Mutating a minibinder against YusO

The target is the putative HTH-type transcriptional regulator YusO from Pseudomonadota, or possibly one domain of it.

Target sequence: MAPAKPRFVQLLNRAQRALQRWIEARPESWEGISAAQVGLLFVLRARGDAAVGEIATELGVAPAAVTNLSKRMQAAGMVERVTDAHDARLTRLRMTGSGQEAGTRAGEVLVELNARLSEGFTPEELQTVARWLAQAAALEPGASQD

Starting binder: SEERAELLREALSGARAFIRVAEKLDEGVDFSDDDDDDDEDDFERQARRAYRAAKRRADDDDDAEAAARREVRSLLRLHFLAMNELLEDALELQ

Predicted complex (target, then binder):
């Protein structure tokens, strides 16, 4: 007996919506600050401390935008502004312990999600799923017809 | 290593898209009015399309904006997890 053909389009749509509902039921990793400020914390975790200008260049935004976010985050105790060791005119941003907690909480949510998604599957099966998803993600629309 | 550098580059590219969407959400800008599509990341397009779709589905005009913003916020939260997945992998390669 041939197995039924998977309904991939329906499955992908339902999975994406289910993930959205699942994350909505979780505590936010970043209570007390804006999502934009969380993005800056992420950049600092990825780079370590960095000068405002370096962050702005990395993100493709005006330095004033980074400065404004950092001031609100400093007021909330999430980052510190320190003088650059090599150029006293430069201000560097450094994440505080409170800022680091948001990254830790996100890591915990990710562990929970991965455990739920992996249950009942072998590592080999999950690698096959990953390959299929990568192929699907590489789809291109091709040339438009009028 | 090249692998670590590529993972970090991808994670920071994700952070750029994250911040652009988040700033629009924080500023109260109507996502459907944004016509700028230069260098727009796939996530930014996804968020705008999701906003429009959620707004069209709302029964009451008073609730449509709130529903659309909630939809975008859930996408931001998922995108943040994906960014952290890349960063954790990169940090383990040290």
């Amino acid at each position: 007996m041939a197995p039924a053909k998977p309904r991939f389009v329906q499955l992908l749509n339902r999975a994406q919506r289910a993930l959205q509902r699942w994350i909505e039921a979780r505590p936010e990793s970043w209570e007390g600050i804006s999502a934009a400020q969380v993005g800056l914390l992420f950049v600092l975790r990825a780079r370590g401390d960095a000068a405002v200008g370096e962050i702005a260049t990395e993100l493709g935004v005006a330095p004033a935008a980074v400065t404004n976010l950092s001031k609100r985050m400093q007021a909330a105790g999430m980052v510190e502004r320190v003088t650059d060791a090599h150029d006293a005119r430069l201000t560097r941003l450094r994440m505080t312990g409170s800022g680091q907690e948001a990254g830790t909480r996100a890591g915990e949510v990710l562990v929970e999600l991965n455990a739920r998604l992996s249950e009942g599957f072998t590592p080999e099966e999950l690698q096959t799923v990953a390959r299929w998803l990568a192929q699907a993600a590489a789809l291109e629309p091709g040339a438009s017809q009028d | 290593s090249e692998e670590r550098a590529e993972l970090l580059r991808e994670a920071l590219s994700g952070a750029r898209a994250f911040i652009r969407v988040a700033e629009k959400l924080d500023e109260g800008v109507d996502f459907s009015d944004d016509d700028d599509d230069d260098d727009e990341d796939d996530f930014e397009r996804q968020a705008r399309r999701a906003y429009r779709a959620a707004k069209r589905r709302a029964d009451d005009d008073d609730d449509a904006e709130a529903a659309a913003r909630r939809e975008v916020r859930s996408l931001l939260r998922l995108h943040f997890l994906a960014m952290n997945e890349l960063l954790e992998d990169a940090l383990e390669l040290q």

All structures and binding effects here are computed, and only experiments could confirm them.

1. Q: Is predicted binding lower or higher after p.Leu76Glu, in binder helix 3? A: Much lower. Leu76 only grazes target Ala35, whereas glutamate rests against it, and a charge beside this nonpolar residue is probably costly. Despite some new contacts elsewhere, binder Phe18 loses target Val38, and binder Ile19 loses target Gly39 and Leu59. The starting design remains the current lead.

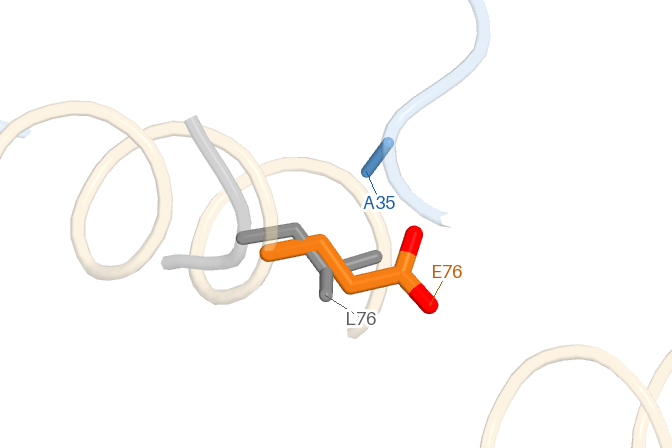
Mutation p.Leu76Glu beside target Ala35, with the old side chain gray, the new one orange and target residues blue. The close-ups each come from a single predicted structure, whose polar contacts are dashed; the text goes by what most predictions agree on, which may be fewer bonds.

2. Q: What's the verdict on p.Leu81Ile with p.Leu87Phe, both in helix 3? A: Unfavourable, with far weaker predicted binding, so neither is kept. Ile81 adds target Ile23 and Leu110 to leucine's contact with Val109, and Phe87 keeps target Phe42, Arg45 and Ala46. Binder Arg73 and Arg77, however, lose contact with target Glu28. The altered shapes may seat the helix less well, but neither mutation can be blamed individually.

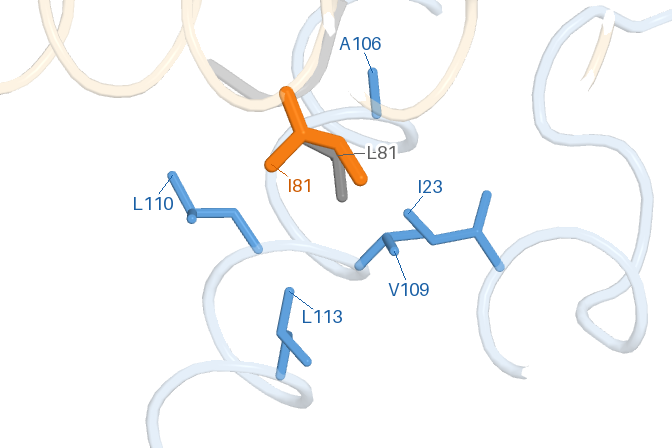
Mutation p.Leu81Ile with target Ile23, Ala106, Val109, Leu110 and Leu113.

3. Q: Could p.Asp33Leu, in a binder loop, and p.Glu85Gln, in helix 3, boost affinity? A: Yes, they are predicted to boost it, and this mutant becomes the current lead. Position 33 has no lasting target contact either way. Gln85 stays against target Leu110 and adds a hydrogen bond to Asn114, while binder Leu81 also reaches Leu110. A neutral amide may suit this hydrophobic edge better than an acid, though the pair shares the credit.

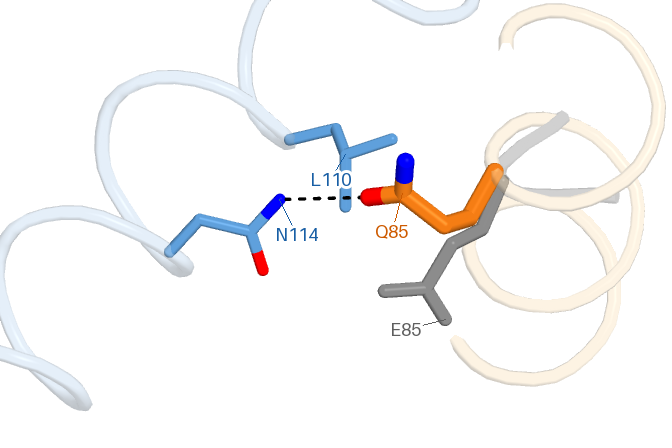
Mutation p.Glu85Gln with target Leu110 and Asn114.

4. Q: Could p.Leu75Phe and p.Leu81Phe, in helix 3, cost the binder some of its grip? A: Yes, the modelled grip loosens greatly, and both are dropped. Position 75 only brushes target Gln20 as either residue. Phe81 adds target Ile23 to Val109 and Leu110, but hydrogen bonds disappear between binder Glu71 and target Gln20, and between binder Arg77 and the backbone of target Pro27. The bulkier rings may nudge the helix out of place.

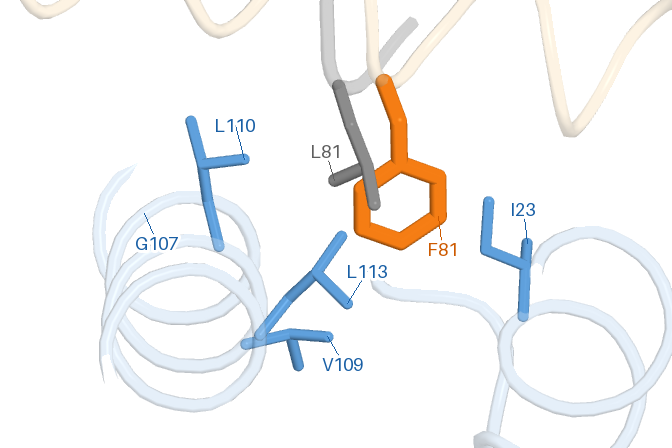
Mutation p.Leu81Phe with target Ile23, Gly107, Val109, Leu110 and Leu113.

5. Q: Claim: the helix 3 mutant p.Ser74Ile and the current lead bind about equally. True or false? A: False; the mutant is predicted to bind better and becomes the current lead. Serine's hydrogen bonds to target Gln20 and Glu24 give way to nonpolar contact with both. Binder Glu71 loses its bond to Gln20 but also escapes the like charge of Glu24. This exchange may help in the present design without making isoleucine a general requirement.

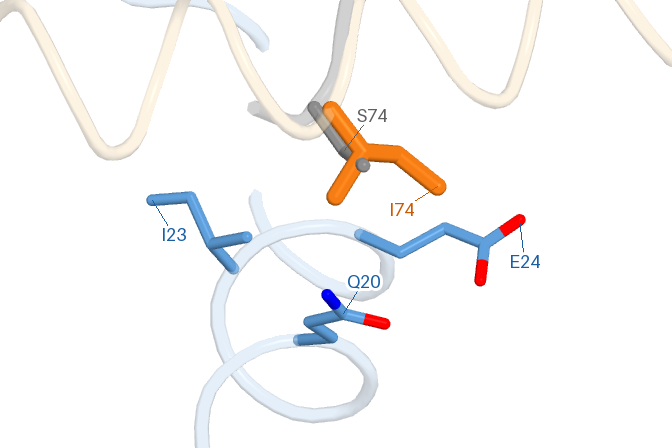
Mutation p.Ser74Ile with target Gln20, Ile23 and Glu24.

6. Q: Are p.Leu12Val, in helix 1, and p.Leu81Ile, in helix 3, tolerated without loss of affinity? A: No, predicted affinity falls, and the current lead stands. Leu12 spans target Val43, Ala46, Arg47 and Glu58, whereas the shorter valine reaches only Glu58. Ile81 keeps target Val109 and Leu110 and adds Leu113. Lost packing at 12 is a plausible cause, but isoleucine, which branches close to the backbone, may also fit poorly at 81.

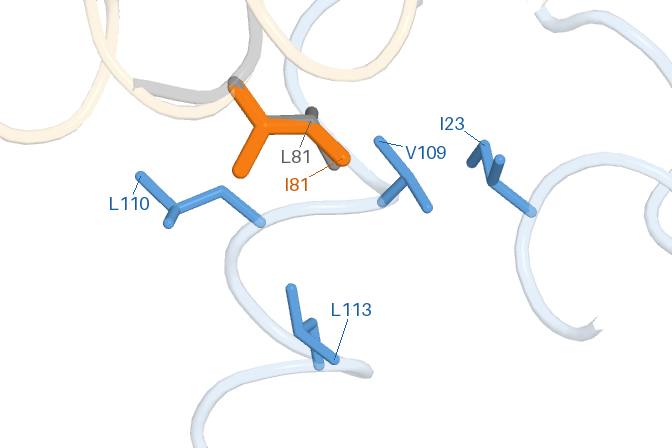
Mutation p.Leu81Ile with target Ile23, Val109, Leu110 and Leu113.

7. Q: Is predicted binding lower or higher after p.Glu23Leu, in helix 1, and p.Asn84Glu, in helix 3? A: Higher, and this mutant becomes the current lead. Glu23 merely skims a hydrophobic patch, where Leu23 nestles against target Ala36, Val61 and Leu69. Asn84's hydrogen bond to target Arg45 becomes a salt bridge from Glu84, replacing binder Glu88's, and Glu84 also meets target Gly107 and Leu110. Better nonpolar coverage probably helps, though the mutations are not separated.

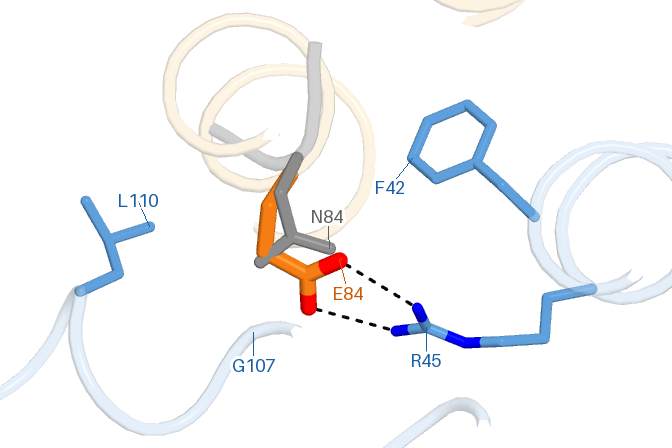
Mutation p.Asn84Glu with target Phe42, Arg45, Gly107 and Leu110.

8. Q: What's the verdict on p.Arg73Asp, in helix 3? A: Neutral. Predicted binding is about unchanged, so Arg73 stays. Arginine forms a salt bridge with target Glu28, while aspartate makes no lasting target contact. The bridge apparently adds little, perhaps because water competes well for charges at a target loop.

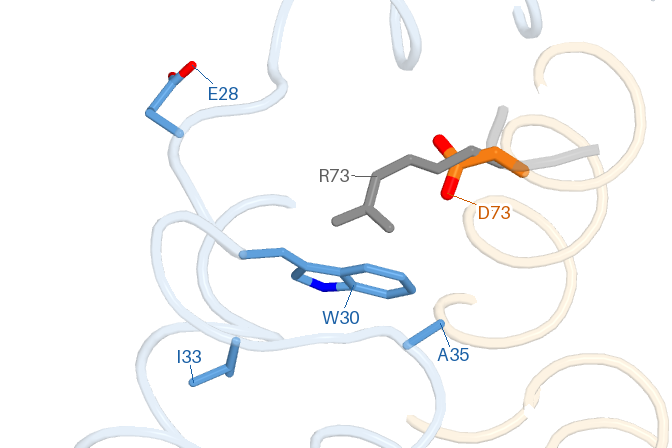
Mutation p.Arg73Asp with target Glu28, Trp30, Ile33 and Ala35.

9. Q: Could p.Arg16Trp, in helix 1, boost affinity? A: No, predicted binding stays about level, and the mutation is set aside. Arginine lies against target Leu59, and tryptophan extends this to Val43, Ile55 and Glu58. Meanwhile binder Leu12 loses target Glu58, and binder Arg20 shifts its hydrogen bond from the backbone of target Gly60 to that of Glu58. The ring may be redistributing contacts more than strengthening them.

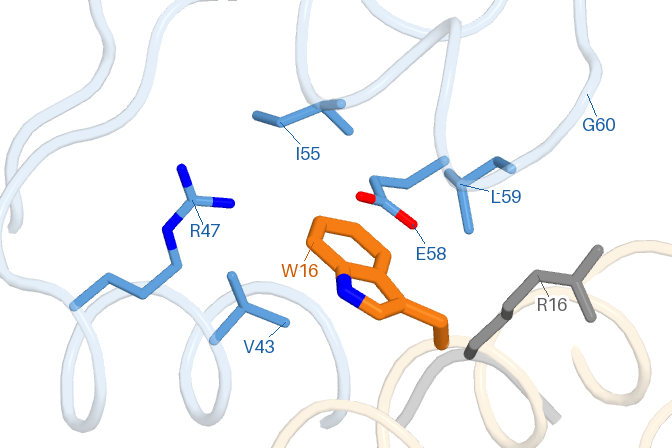
Mutation p.Arg16Trp with target Val43, Arg47, Ile55, Glu58, Leu59 and Gly60.

10. Q: Could p.Leu87Phe alone, in helix 3, cost the binder some grip? A: No, the modelled grip stays much as before, and Leu87 is retained. Both hydrophobic side chains cover target Phe42, Arg45 and Ala46. This tolerance points to Ile81 as the likelier problem in mutant 2, although the current lead has changed since then.

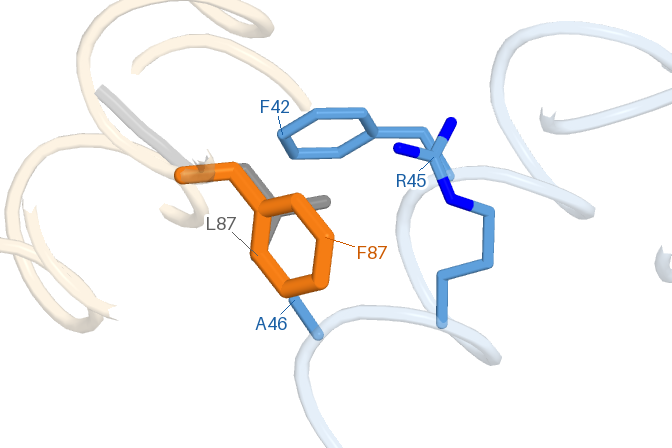
Mutation p.Leu87Phe with target Phe42, Arg45 and Ala46.

11. Q: Claim: the helix 1 mutant with p.Ile19Thr and p.Leu23Arg binds about as well as the current lead. True or false? A: False; it is predicted to bind far worse and is discarded. Thr19 keeps target Leu59 but loses Gly39. Arg23 gives up target Leu69 and only skims Ala36, Val61 and Ala65, much as the original glutamate does. Together, the polar replacements probably leave this hydrophobic surface poorly covered.

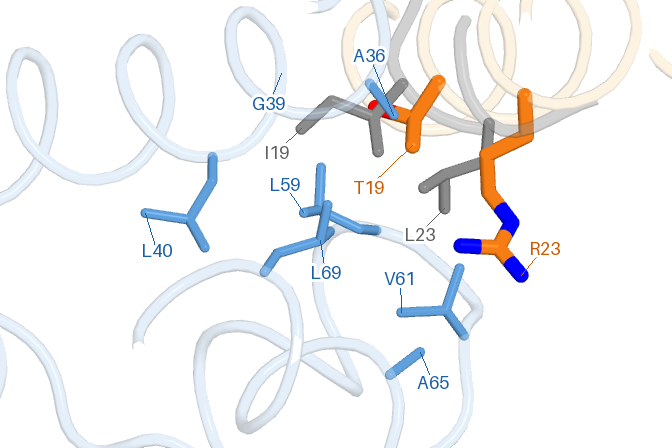
Mutations p.Ile19Thr and p.Leu23Arg with target Ala36, Gly39, Leu40, Leu59, Val61, Ala65 and Leu69.

12. Q: Are p.Ala15Trp, in helix 1, and p.Leu81Val, in helix 3, tolerated without loss of affinity? A: No, predicted affinity drops sharply, and neither is kept. Trp15 adds target Gly39 to alanine's contact with Phe42, but binder Ala11 and Met83 lose Phe42. Val81 holds target Leu110 and loses Val109. Crowding at 15, underfilling at 81, or both could be responsible.

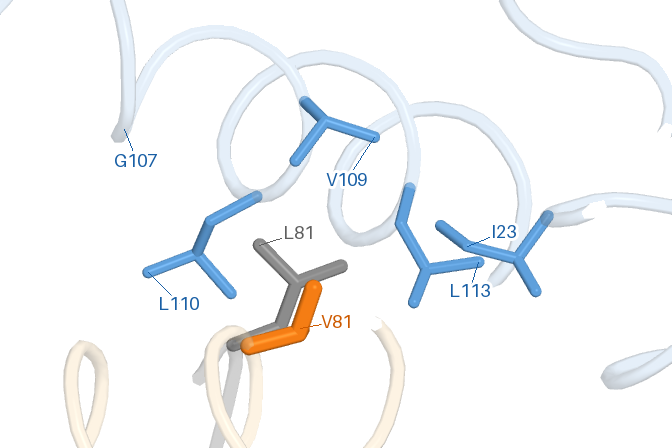
Mutation p.Leu81Val with target Ile23, Gly107, Val109, Leu110 and Leu113.

13. Q: Is predicted binding lower or higher after p.Arg73His and p.Phe80His, in helix 3? A: Neither; it is essentially the same, and the current lead stands. His73 trades the salt bridge to target Glu28 for a hydrogen bond and touches Trp30. His80 loses target Phe42 but keeps Trp30, Val38 and Ala106, adding a hydrogen bond to Trp30. A smaller, polar ring seems able to do much of phenylalanine's job.

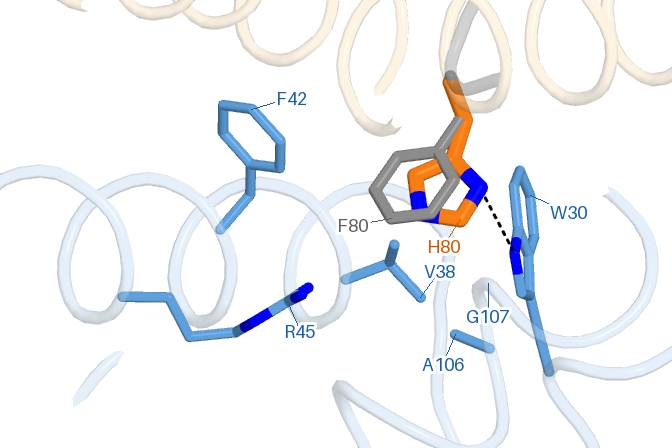
Mutation p.Phe80His with target Trp30, Val38, Phe42, Arg45, Ala106 and Gly107.

14. Q: What's the verdict on the reversion p.Ile74Ser, in helix 3? A: Neutral. Predicted binding hardly moves, and Ile74 stays. Serine gives up contact with target Gln20 and hydrogen-bonds to Glu24, while binder Glu71 regains both its bond to Gln20 and its unfavourable closeness to Glu24. The contacts do not explain why the gain in mutant 5 is not undone; isoleucine's benefit may depend on the rest of the binder.

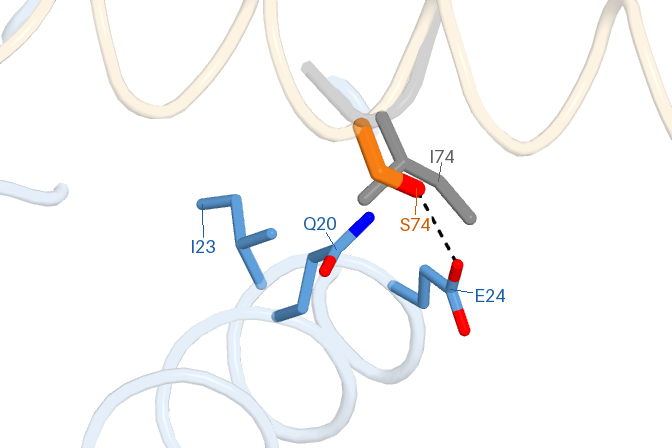
Mutation p.Ile74Ser with target Gln20, Ile23 and Glu24.

15. Q: Could p.Glu84His, in helix 3, boost affinity? A: No, binding is expected to stay about level, so Glu84 remains. Histidine keeps target Gly107 and Leu110 but loses the salt bridge to Arg45, which binder Glu88 takes over. That handover may compensate, suggesting that position 84 need not carry the charge itself.

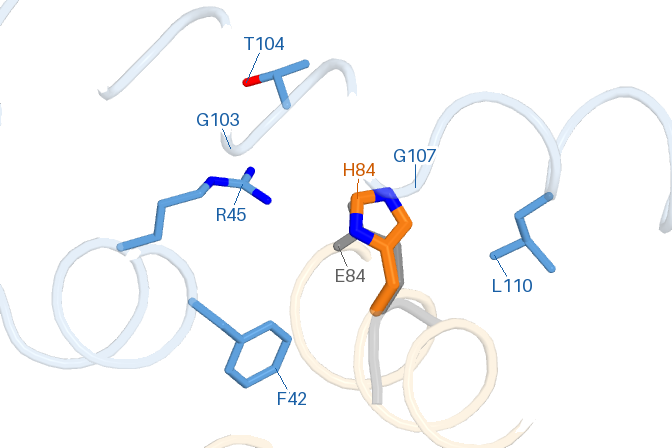
Mutation p.Glu84His with target Phe42, Arg45, Gly103, Thr104, Gly107 and Leu110.

16. Q: Could p.Asp26Tyr, in helix 1, cost the binder some grip? A: Yes, the predicted grip loosens greatly, and the mutation is rejected. Asp26 lightly touches target Ser34 and Ala36, where a target helix begins. The mutant cannot be placed reliably on the target, so its contacts are unknown. Tyrosine may be too bulky, or the acid may be missed.

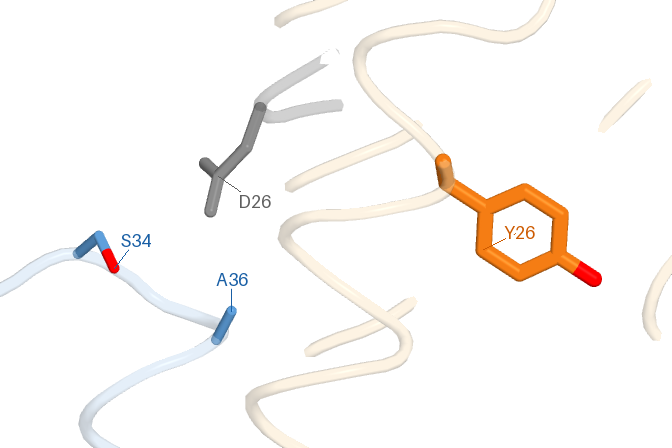
Mutation p.Asp26Tyr, laid onto the earlier design's pose, with target Ser34 and Ala36.

17. Q: Claim: the mutant with p.Asp26Glu, in helix 1, and p.Leu78Thr, in helix 3, binds about as well as the current lead. True or false? A: True, the predictions are about equal, and neither is adopted. The longer Glu26 hydrogen-bonds to target Ser34 and the backbone of Ala35 and Ala36, as suits an acid at the start of a helix. Thr78 keeps target Ile23 but loses Leu19 and Gln20. A gain and a loss may cancel, or both may be minor.

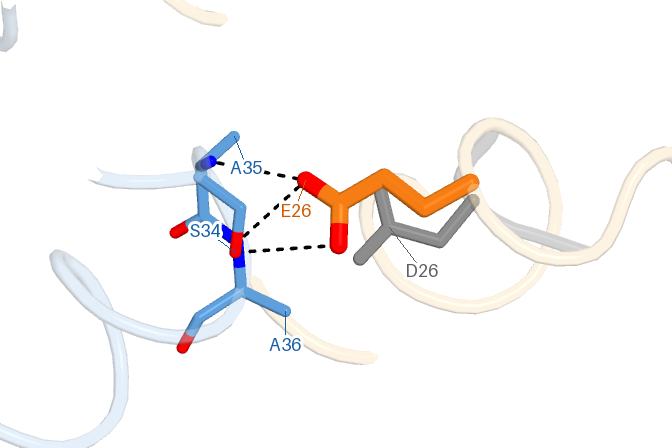
Mutation p.Asp26Glu with target Ser34, Ala35 and Ala36.

18. Q: Are p.Leu12Phe and p.Ala22Arg, in helix 1, tolerated without loss of affinity? A: No, predicted affinity declines, and both are dropped. Phe12 gains target Phe42 but loses Arg47. Arg22 reaches target Trp30 and the backbone of Ile33 but leaves Ala36, as does binder Leu23. Either larger side chain could be disturbing the helix's close fit.

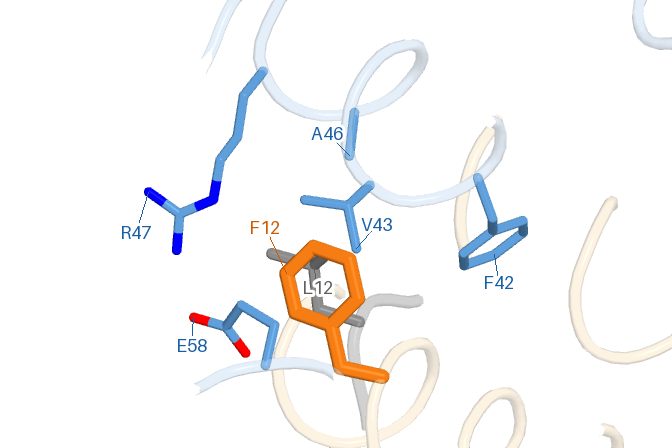
Mutation p.Leu12Phe with target Phe42, Val43, Ala46, Arg47 and Glu58.

The best design overall is mutant 7, carrying p.Glu23Leu, p.Asp33Leu, p.Ser74Ile, p.Asn84Glu and p.Glu85Gln. It is predicted to bind far better than the starting design, with a confidently modelled interface.

Final binder: SEERAELLREALSGARAFIRVALKLDEGVDFSLDDDDDDEDDFERQARRAYRAAKRRADDDDDAEAAARREVRILLRLHFLAMEQLLEDALELQ

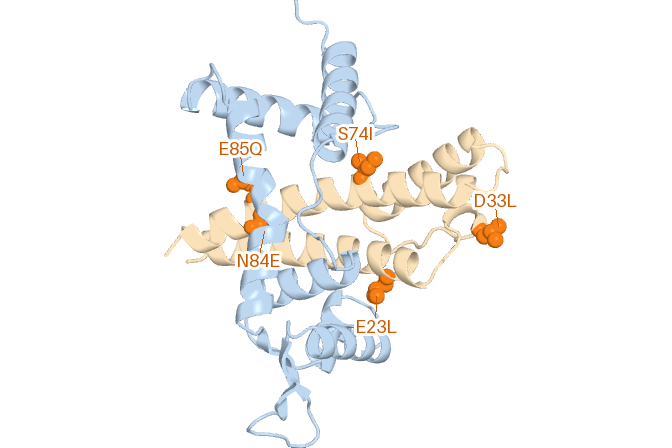
The final complex, with the target pale blue, the binder pale orange and side chains that differ from the start as orange spheres.

Against YusO, the predictions favour a largely hydrophobic face built from binder helices 1 and 3. In helix 1, that means Leu12 beside target Val43 and Ala46, Ile19 beside Leu59, Leu23 on the Ala36, Val61 and Leu69 patch, and small residues at 15 and 22. In helix 3, it means a ring at 80 beside target Trp30, Leu81 against Val109 and Leu110, and leucine or phenylalanine at 87 against Phe42. Every mutant replacing Leu81 fares worse, although each also carries another mutation.

Around this face, the predictions favour an acid at binder position 26, a neutral amide at 85 near target Asn114, and an acid at 84 or 88 for target Arg45. Binder Arg77 bonds to the target backbone at Ile23 and Arg26, but its importance is untested. Positions 16, 73 and 74 allow some variety. The clearest things to avoid are glutamate at 76 and tyrosine at 26; paired mutations also warn against polar residues at 19 and 23 and added bulk at 15 and 22. Extra contacts alone do not ensure stronger predicted binding.